# Nanobody edits against a DUF1659 domain-containing protein

The site on this DUF1659 domain-containing protein from Peptostreptococcaceae mixes hydrophobic and charged chemistry. Aliphatic side chains on a helix and an adjoining loop lie close to a phenylalanine, lysines and glutamates. A binder has to cover the nonpolar surface without stranding those charges away from water. All structures and binding outcomes here are predictions, with no measured affinities to support them.

Target sequence: MAILSVKNLSSIKLKLNYGVDLNGKAVVKSKTFPNVKADATDDSIFEVANALVKLQEHSLVDVIRVDNTSLSA

Starting design, a 121-residue nanobody (VHH): QVQLVESGGGLVQAGGSLRLSCAASGRDFTLKAMGWFRQAPGKEREFVAVVVVSVGITDYAHSVKGRFTISRDNAKNTVYLQMNSLKPEDTAVYYCAVLVYSEYTGDQNYWGQGTQVTVSS

Predicted complex (target, then binder):
Amino acid sequence: MAILSVKNLSSIKLKLNYGVDLNGKAVVKSKTFPNVKADATDDSIFEVANALVKLQEHSLVDVIRVDNTSLSA
Amino acid sequence: QVQLVESGGGLVQAGGSLRLSCAASGRDFTLKAMGWFRQAPGKEREFVAVVVVSVGITDYAHSVKGRFTISRDNAKNTVYLQMNSLKPEDTAVYYCAVLVYSEYTGDQNYWGQGTQVTVSS
């Protein structure tokens, strides 16, 4: 019996620098954007991440692609 | 050069709705993102919503999530902000902002003149 593999929608997780708190410690917050096409290229995902943050004027700490694949028999 | 024309502001009672629009015009530019910011008297300007033009991914400030919806007209360079369940705390001048690419300037932000939204009790 063959195992079926189905690629579901991906998501993008961004880590953003919101500046420093009262103690001088960096404030880093995460945002997750679902419903990204599974076949989206890493280049296009990075471009989208930059567009999201450039207008908001936060610095980008990290861009994480999260893929989801269902396996069944 | 990019020109932004905002409209749709006004006076509304709490619980009501308004729809803001912003049209971007000009030559030799590519829109990359469009968004809305707001500034209440005595406060810093704050982010409200953004949409990435190429893919339609959106983001919202926590304070408006679930009540405001950003959208675009595919046939025009126009962004909308549908504001539902308005609260007196939403009273502010609302600014349209765009991220634009041009071969002469690279990536550049442009800002509208602002439109007043007043939510009364």

Numbering is sequential along each chain and follows no antibody scheme. Initially, the binder's CDR2 lies against target V48, A51, L52, F33 and K31, while residues from all its CDRs and the framework surround target L55. Each mutant is built on and compared with the template, meaning the best design so far. Edits always refer to the binder.

## 1. T58S

Binder T58, in CDR2, only grazes target F33. With serine in its place, computed binding is essentially unchanged, and the template stays. S58 makes the same marginal contact, so the threonine methyl group probably contributes little.

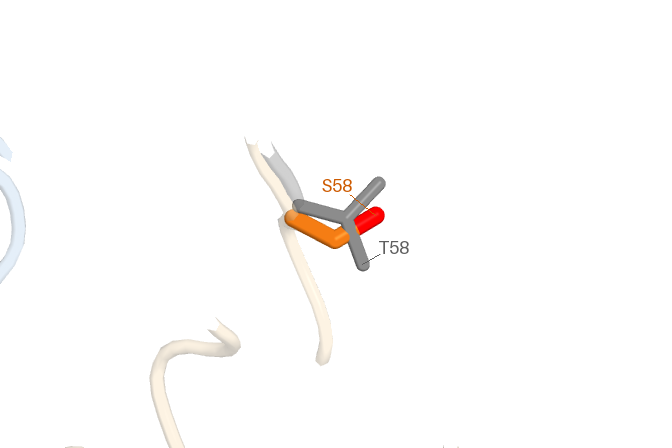
T58S is shown with the old side chain gray and the new one orange; target residues, blue in the close-ups, are too distant to be drawn here. Dashes in these pictures mark polar contacts in a single prediction; the text goes by what most predictions agree on, which may be fewer bonds.

## 2. D59N

Binder D59, in CDR2, rests against target K31 and F33, forming a salt bridge with K31 and a hydrogen bond to target Q56. The edit is computed to be unfavorable and is dropped. The mutant has no reliable pose. Asparagine keeps roughly the shape of aspartate but lacks its charge, which suggests that pairing with the lysine matters.

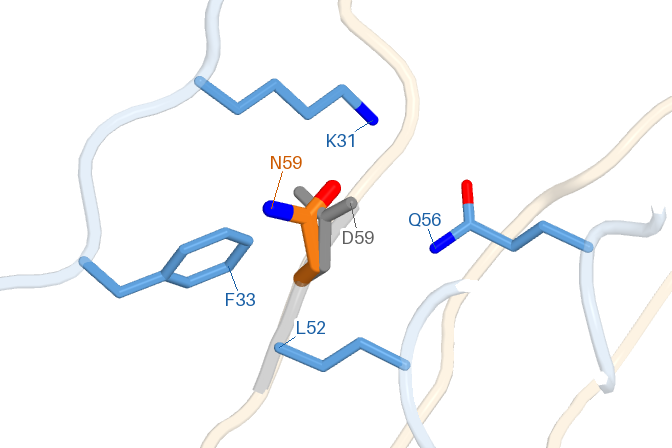
D59N is laid onto the template's pose near target K31, F33, L52 and Q56.

## 3. V55M

Binder V55, in CDR2, contacts V48 on the target helix. Computed binding goes up with methionine, and this mutant becomes the template. M55 keeps that contact and extends to target S44 and I45. Elsewhere, binder I57 gains contact with target V48, and binder D107 with target K54. The longer, flexible side chain probably covers hydrophobic surface that valine cannot reach.

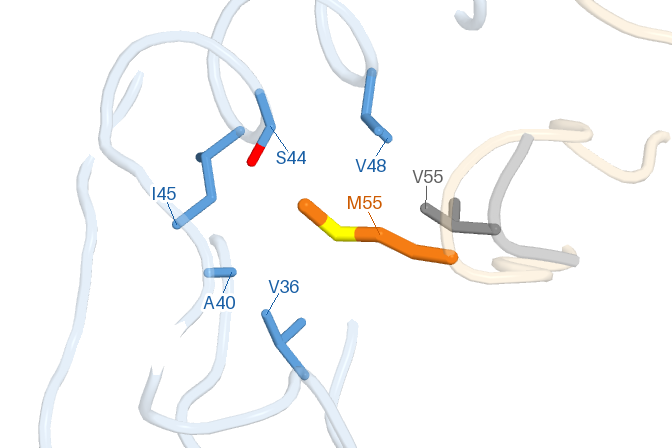
V55M is shown with target V36, A40, S44, I45 and V48.

## 4. S54L

The neighboring binder residue, S54, makes only slight contact with target V48. The leucine mutant outperforms the template in silico and replaces it. L54 lies against target S44, E47 and V48, and this fuller engagement of the helix is the likely benefit. The salt bridges also shift: binder K32 loses one with target E47, while binder R45 gains one with target E57.

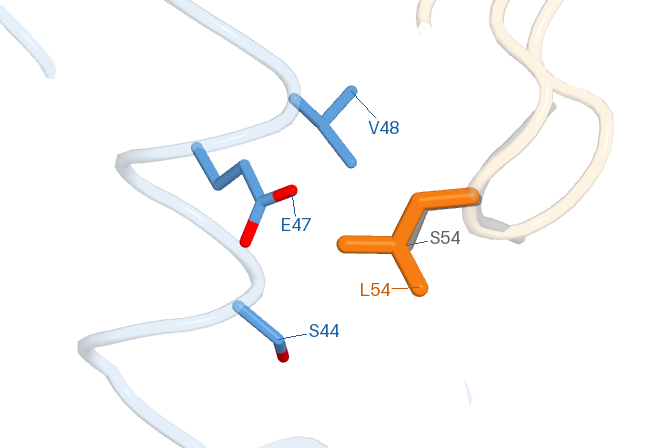
S54L is shown with target S44, E47 and V48.

## 5. A33S

Binder A33, in CDR1, sits against target L55. Serine is predicted to diminish binding sharply, so the template keeps alanine. No dependable pose emerges for the mutant. A hydroxyl beside a leucine could be costly to bury, but there are no modelled contacts to explain so large an effect.

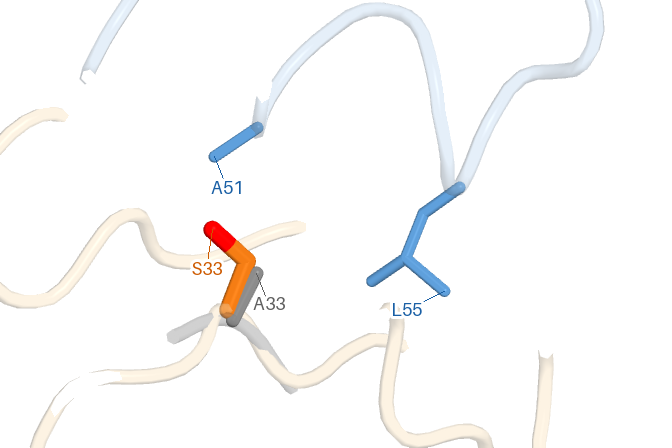
A33S is laid onto the template's pose beside target A51 and L55.

## 6. N109T

Binder N109, in CDR3, hydrogen-bonds to the backbone of target K54. The threonine mutant scores about level with the template and is not adopted. T109 loses the hydrogen bond and merely brushes target L55. The bond seems dispensable, perhaps because water can satisfy the same backbone group.

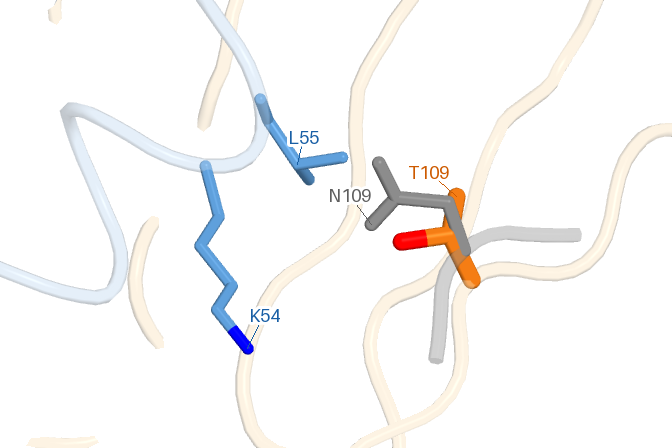
N109T is shown with target K54 and L55.

## 7. L99F

Binder L99, in CDR3, contacts target A51, K54 and L55. Phenylalanine is computed to be roughly neutral, and leucine stays. F99 covers the same residues, while the salt bridges from binder R45 to target E57 and from binder D107 to target K54 disappear. The ring apparently fits but brings no net advantage.

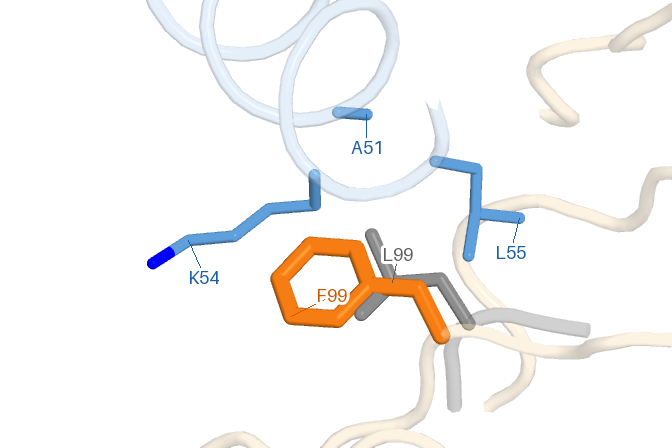
L99F is shown with target A51, K54 and L55.

## 8. A33S/T58D/A97I

Binder A33 contacts target L55, binder T58 skims target F33, and binder A97, in CDR3, lies at the margin of target L55. Computed binding goes down, and none of the edits is kept.

S33 now contacts target A51 and hydrogen-bonds to its backbone, I97 meets target L55, and D58 remains peripheral. Binder F37 gains contact with target E57, but binder R45 loses its salt bridge and binder N109 its hydrogen bond. Those losses may outweigh the gains, though no single edit can be blamed.

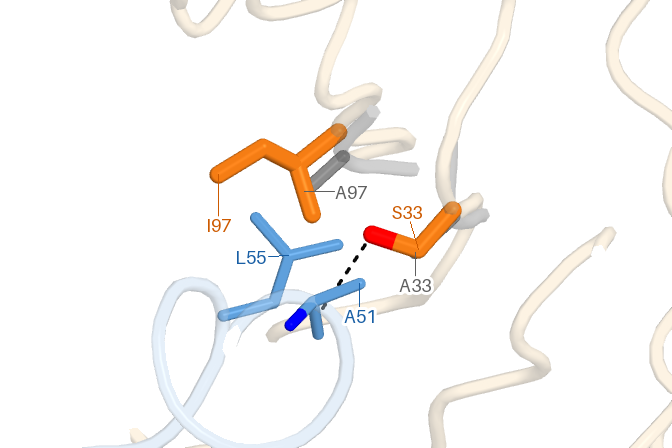
A33S and A97I are shown with target A51 and L55.

## 9. G35I/V98F/L99F

Binder G35, in CDR1, and V98, in CDR3, are both just within reach of target L55, while binder L99 contacts target A51, K54 and L55. The mutant scores far below the template and is discarded. Its placement on the target is uncertain. Since L99F alone is tolerated, the added bulk at 35 or 98, or the combination, may crowd the interface or disturb the nanobody's core.

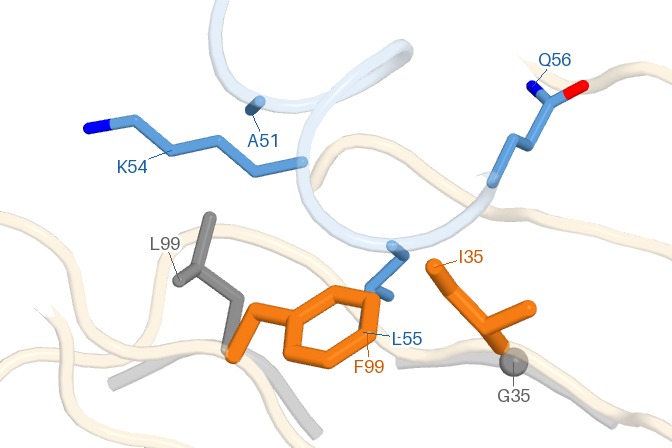
L99F and G35I are laid onto the template's pose near target A51, K54, L55 and Q56.

## 10. D59I

Binder D59 provides the salt bridge to target K31 and also contacts target F33 and Q56. Isoleucine underperforms by a wide margin in silico, and aspartate is retained. The mutant lacks a credible pose. As with asparagine, the charge is gone, and isoleucine cannot hydrogen-bond through its side chain either, which may explain the larger penalty.

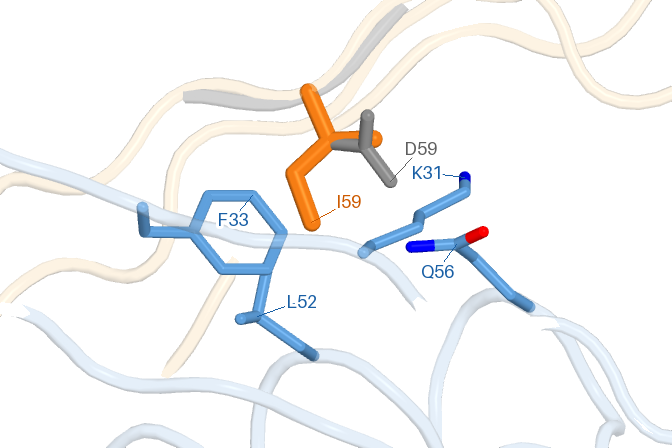
D59I is laid onto the template's pose near target K31, F33, L52 and Q56.

## 11. L54G

Binder L54 covers target S44, E47 and V48. Computed binding goes down steeply with glycine, so leucine remains. G54 makes no consistent contact with the target. Removing the side chain probably leaves this stretch of helix uncovered and may also loosen CDR2.

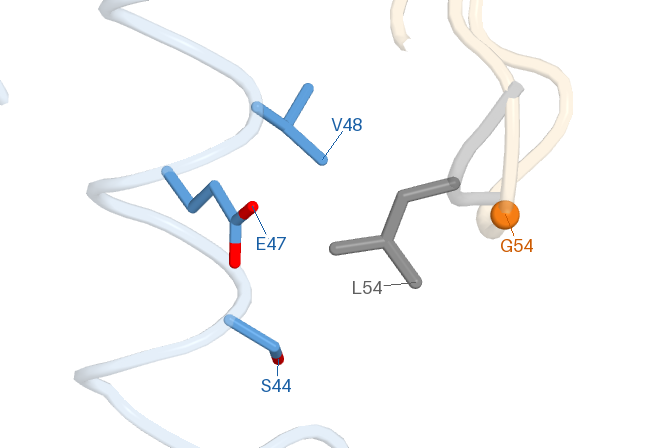
L54G is shown with target S44, E47 and V48.

## 12. A33S/D107E/N109T

Binder A33 contacts target L55. In CDR3, binder D107 lies against target K54 and forms a salt bridge with it, while binder N109 hydrogen-bonds to that lysine's backbone. The combination is predicted to boost binding and becomes the template.

S33 contacts target A51 and hydrogen-bonds to its backbone, E107 keeps the salt bridge, and T109 only brushes target L55. Binder framework residue F47 gains contacts with target L55 and E57, including a backbone hydrogen bond to E57, while binder R45 loses its salt bridge. Alone, A33S is strongly unfavorable and N109T neutral, and D107E is not tested separately. The gain may therefore reflect a joint adjustment of the pose.

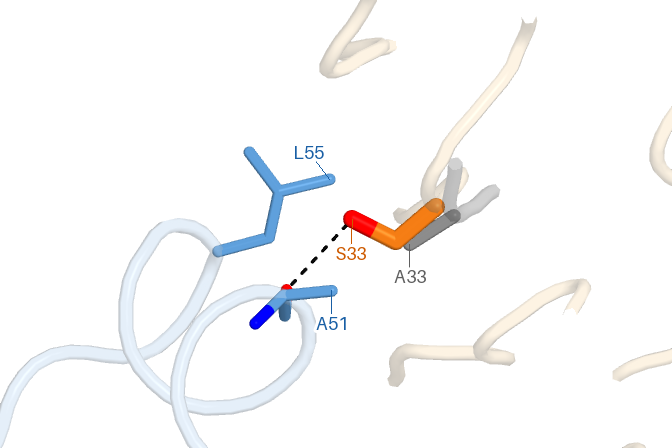
A33S is shown with target A51 and L55.

## 13. G35D

Binder G35 has only a glancing contact with target L55. The aspartate mutant scores below the template and is set aside. D35 presses against target L55, as does binder T109, and binder I57 gains contact with target L52. However, binder S33 loses its hydrogen bond and packing with target A51, and binder F47 leaves target L55. A carboxylate beside this leucine is probably costly to desolvate and may displace its neighbors.

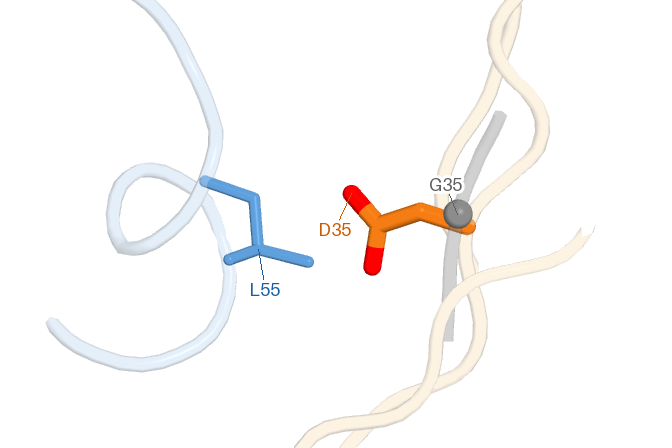
G35D is shown with target L55.

## 14. T109R

Binder T109 sits at the edge of target L55. Arginine leaves computed binding about where it is, and threonine stays. R109 contacts target L55 and restores the hydrogen bond to the target K54 backbone, while binder E107 gains packing against K54. As with N109T, the presence of this bond makes little difference, suggesting a permissive position.

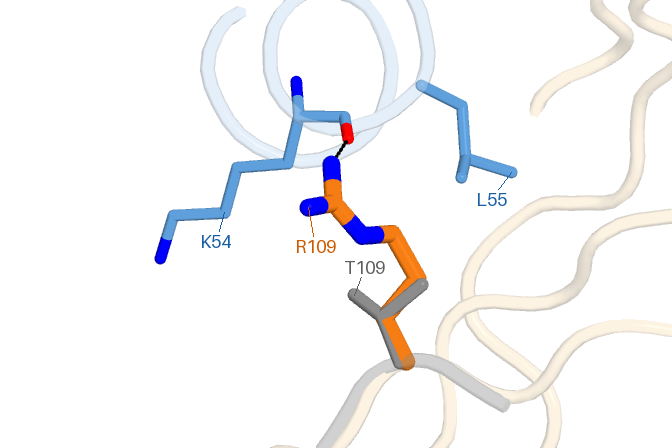
T109R is shown with target K54 and L55.

## 15. V50F/L54H/T58V

Within CDR2, binder V50 contacts target L55, binder L54 covers target S44, E47 and V48, and binder T58 grazes target F33. Together the edits are computed to be highly unfavorable, and all are dropped. The mutant cannot be placed with confidence. A phenylalanine at 50 could overfill the space beside target L55, but its effect is not separable from the other edits.

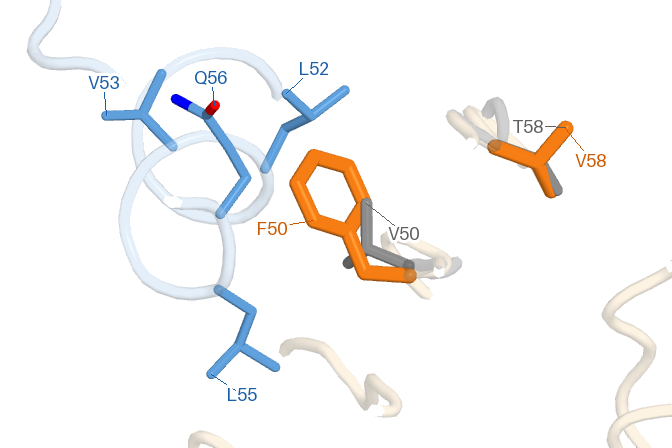
V50F and T58V are laid onto the template's pose near target L52, V53, L55 and Q56.

## 16. I57R

Binder I57, in CDR2, lies against target F33 and V48. Arginine is predicted to diminish binding greatly and is not carried forward. No reliable pose results. The likely problem is a long, positively charged side chain on a hydrophobic patch, with possible repulsion from nearby target K31.

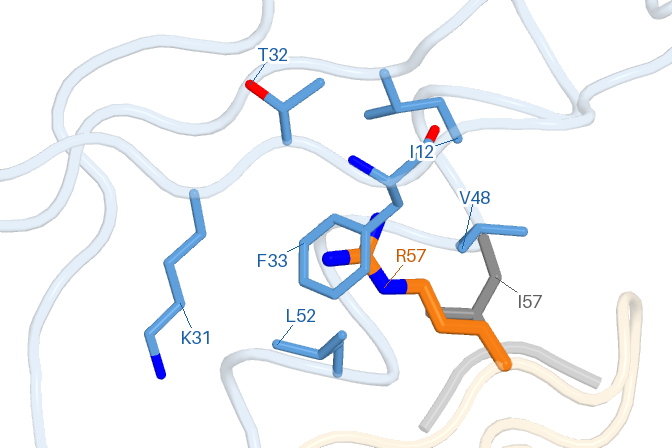
I57R is laid onto the template's pose among target I12, K31, T32, F33, V48 and L52.

## 17. L54N

Binder L54 rests on target S44, E47 and V48. The asparagine mutant performs about as well as the template in silico and does not replace it. N54 keeps contact with target V48 and hydrogen-bonds to target E47, which may compensate for reduced packing. Taken with the serine and glycine results, this suggests that reaching the helix matters more than being strictly hydrophobic.

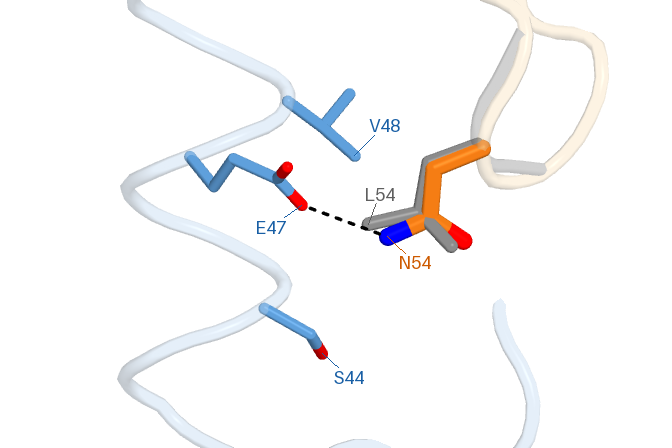
L54N is shown with target S44, E47 and V48.

## 18. M34F/L54M/D59E

Binder M34, in CDR1, is marginal to target L55, and binder L54 covers target S44, E47 and V48. Binder D59 contacts target F33 and pairs with target K31. Computed binding goes down markedly, and the template stands.

F34 remains marginal, M54 loses contact with target E47, and E59 keeps the salt bridge but leaves target F33. Binder V50 gains contact with target L52, while binder F47 loses its backbone hydrogen bond to target E57. Preserving the charge at 59 is apparently not enough in this combination, although the responsible edit is unresolved.

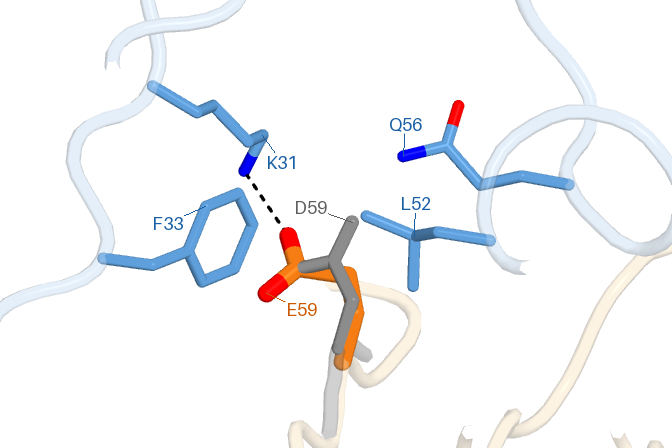
D59E is shown with target K31, F33, L52 and Q56.

## The best design

The best design is mutant 12, which carries A33S/S54L/V55M/D107E/N109T relative to the start. It scores far above the starting design in silico, and its interface is predicted with confidence.

Final sequence: QVQLVESGGGLVQAGGSLRLSCAASGRDFTLKSMGWFRQAPGKEREFVAVVVVLMGITDYAHSVKGRFTISRDNAKNTVYLQMNSLKPEDTAVYYCAVLVYSEYTGEQTYWGQGTQVTVSS

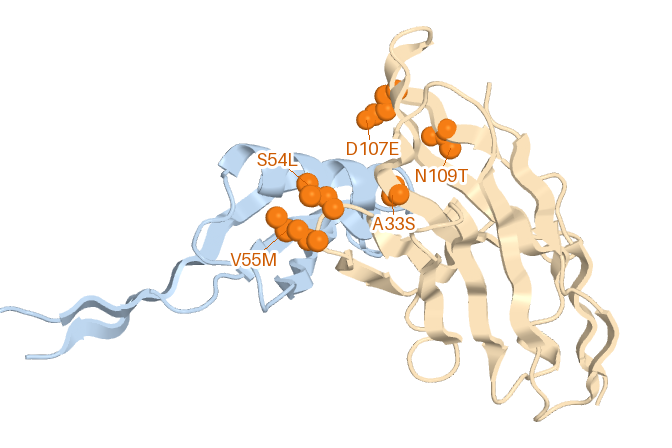
The final complex has the target in pale blue, the binder in pale orange and the side chains that differ from the start as orange spheres.

## What this target wants from a binder

The predictions favor broad coverage of the target helix by CDR2. Methionine at binder 55 reaches target V36, S44, I45 and V48. Binder 54 needs a side chain that engages target E47 and V48, with leucine and asparagine performing similarly. Binder V52 and I57 extend the nonpolar cover over target V48, A51, L52 and F33.

Target L55 is enclosed by binder F37, F47, V50 and L99, and phenylalanine is tolerated at 99. Acidic residues meet the flanking lysines: aspartate at binder 59 is preferred for target K31, and binder E107 pairs with target K54. Serine at binder 33 can bond to the target A51 backbone, but it is favored only together with D107E/N109T. Binder 109 accepts varied polar side chains, and 58 accepts serine or threonine.

The predictions argue against removing the charge at binder 59, or placing glycine at 54, arginine at 57 or aspartate at 35. Combinations that add bulk around target L55 also fare poorly, though the individual causes remain uncertain.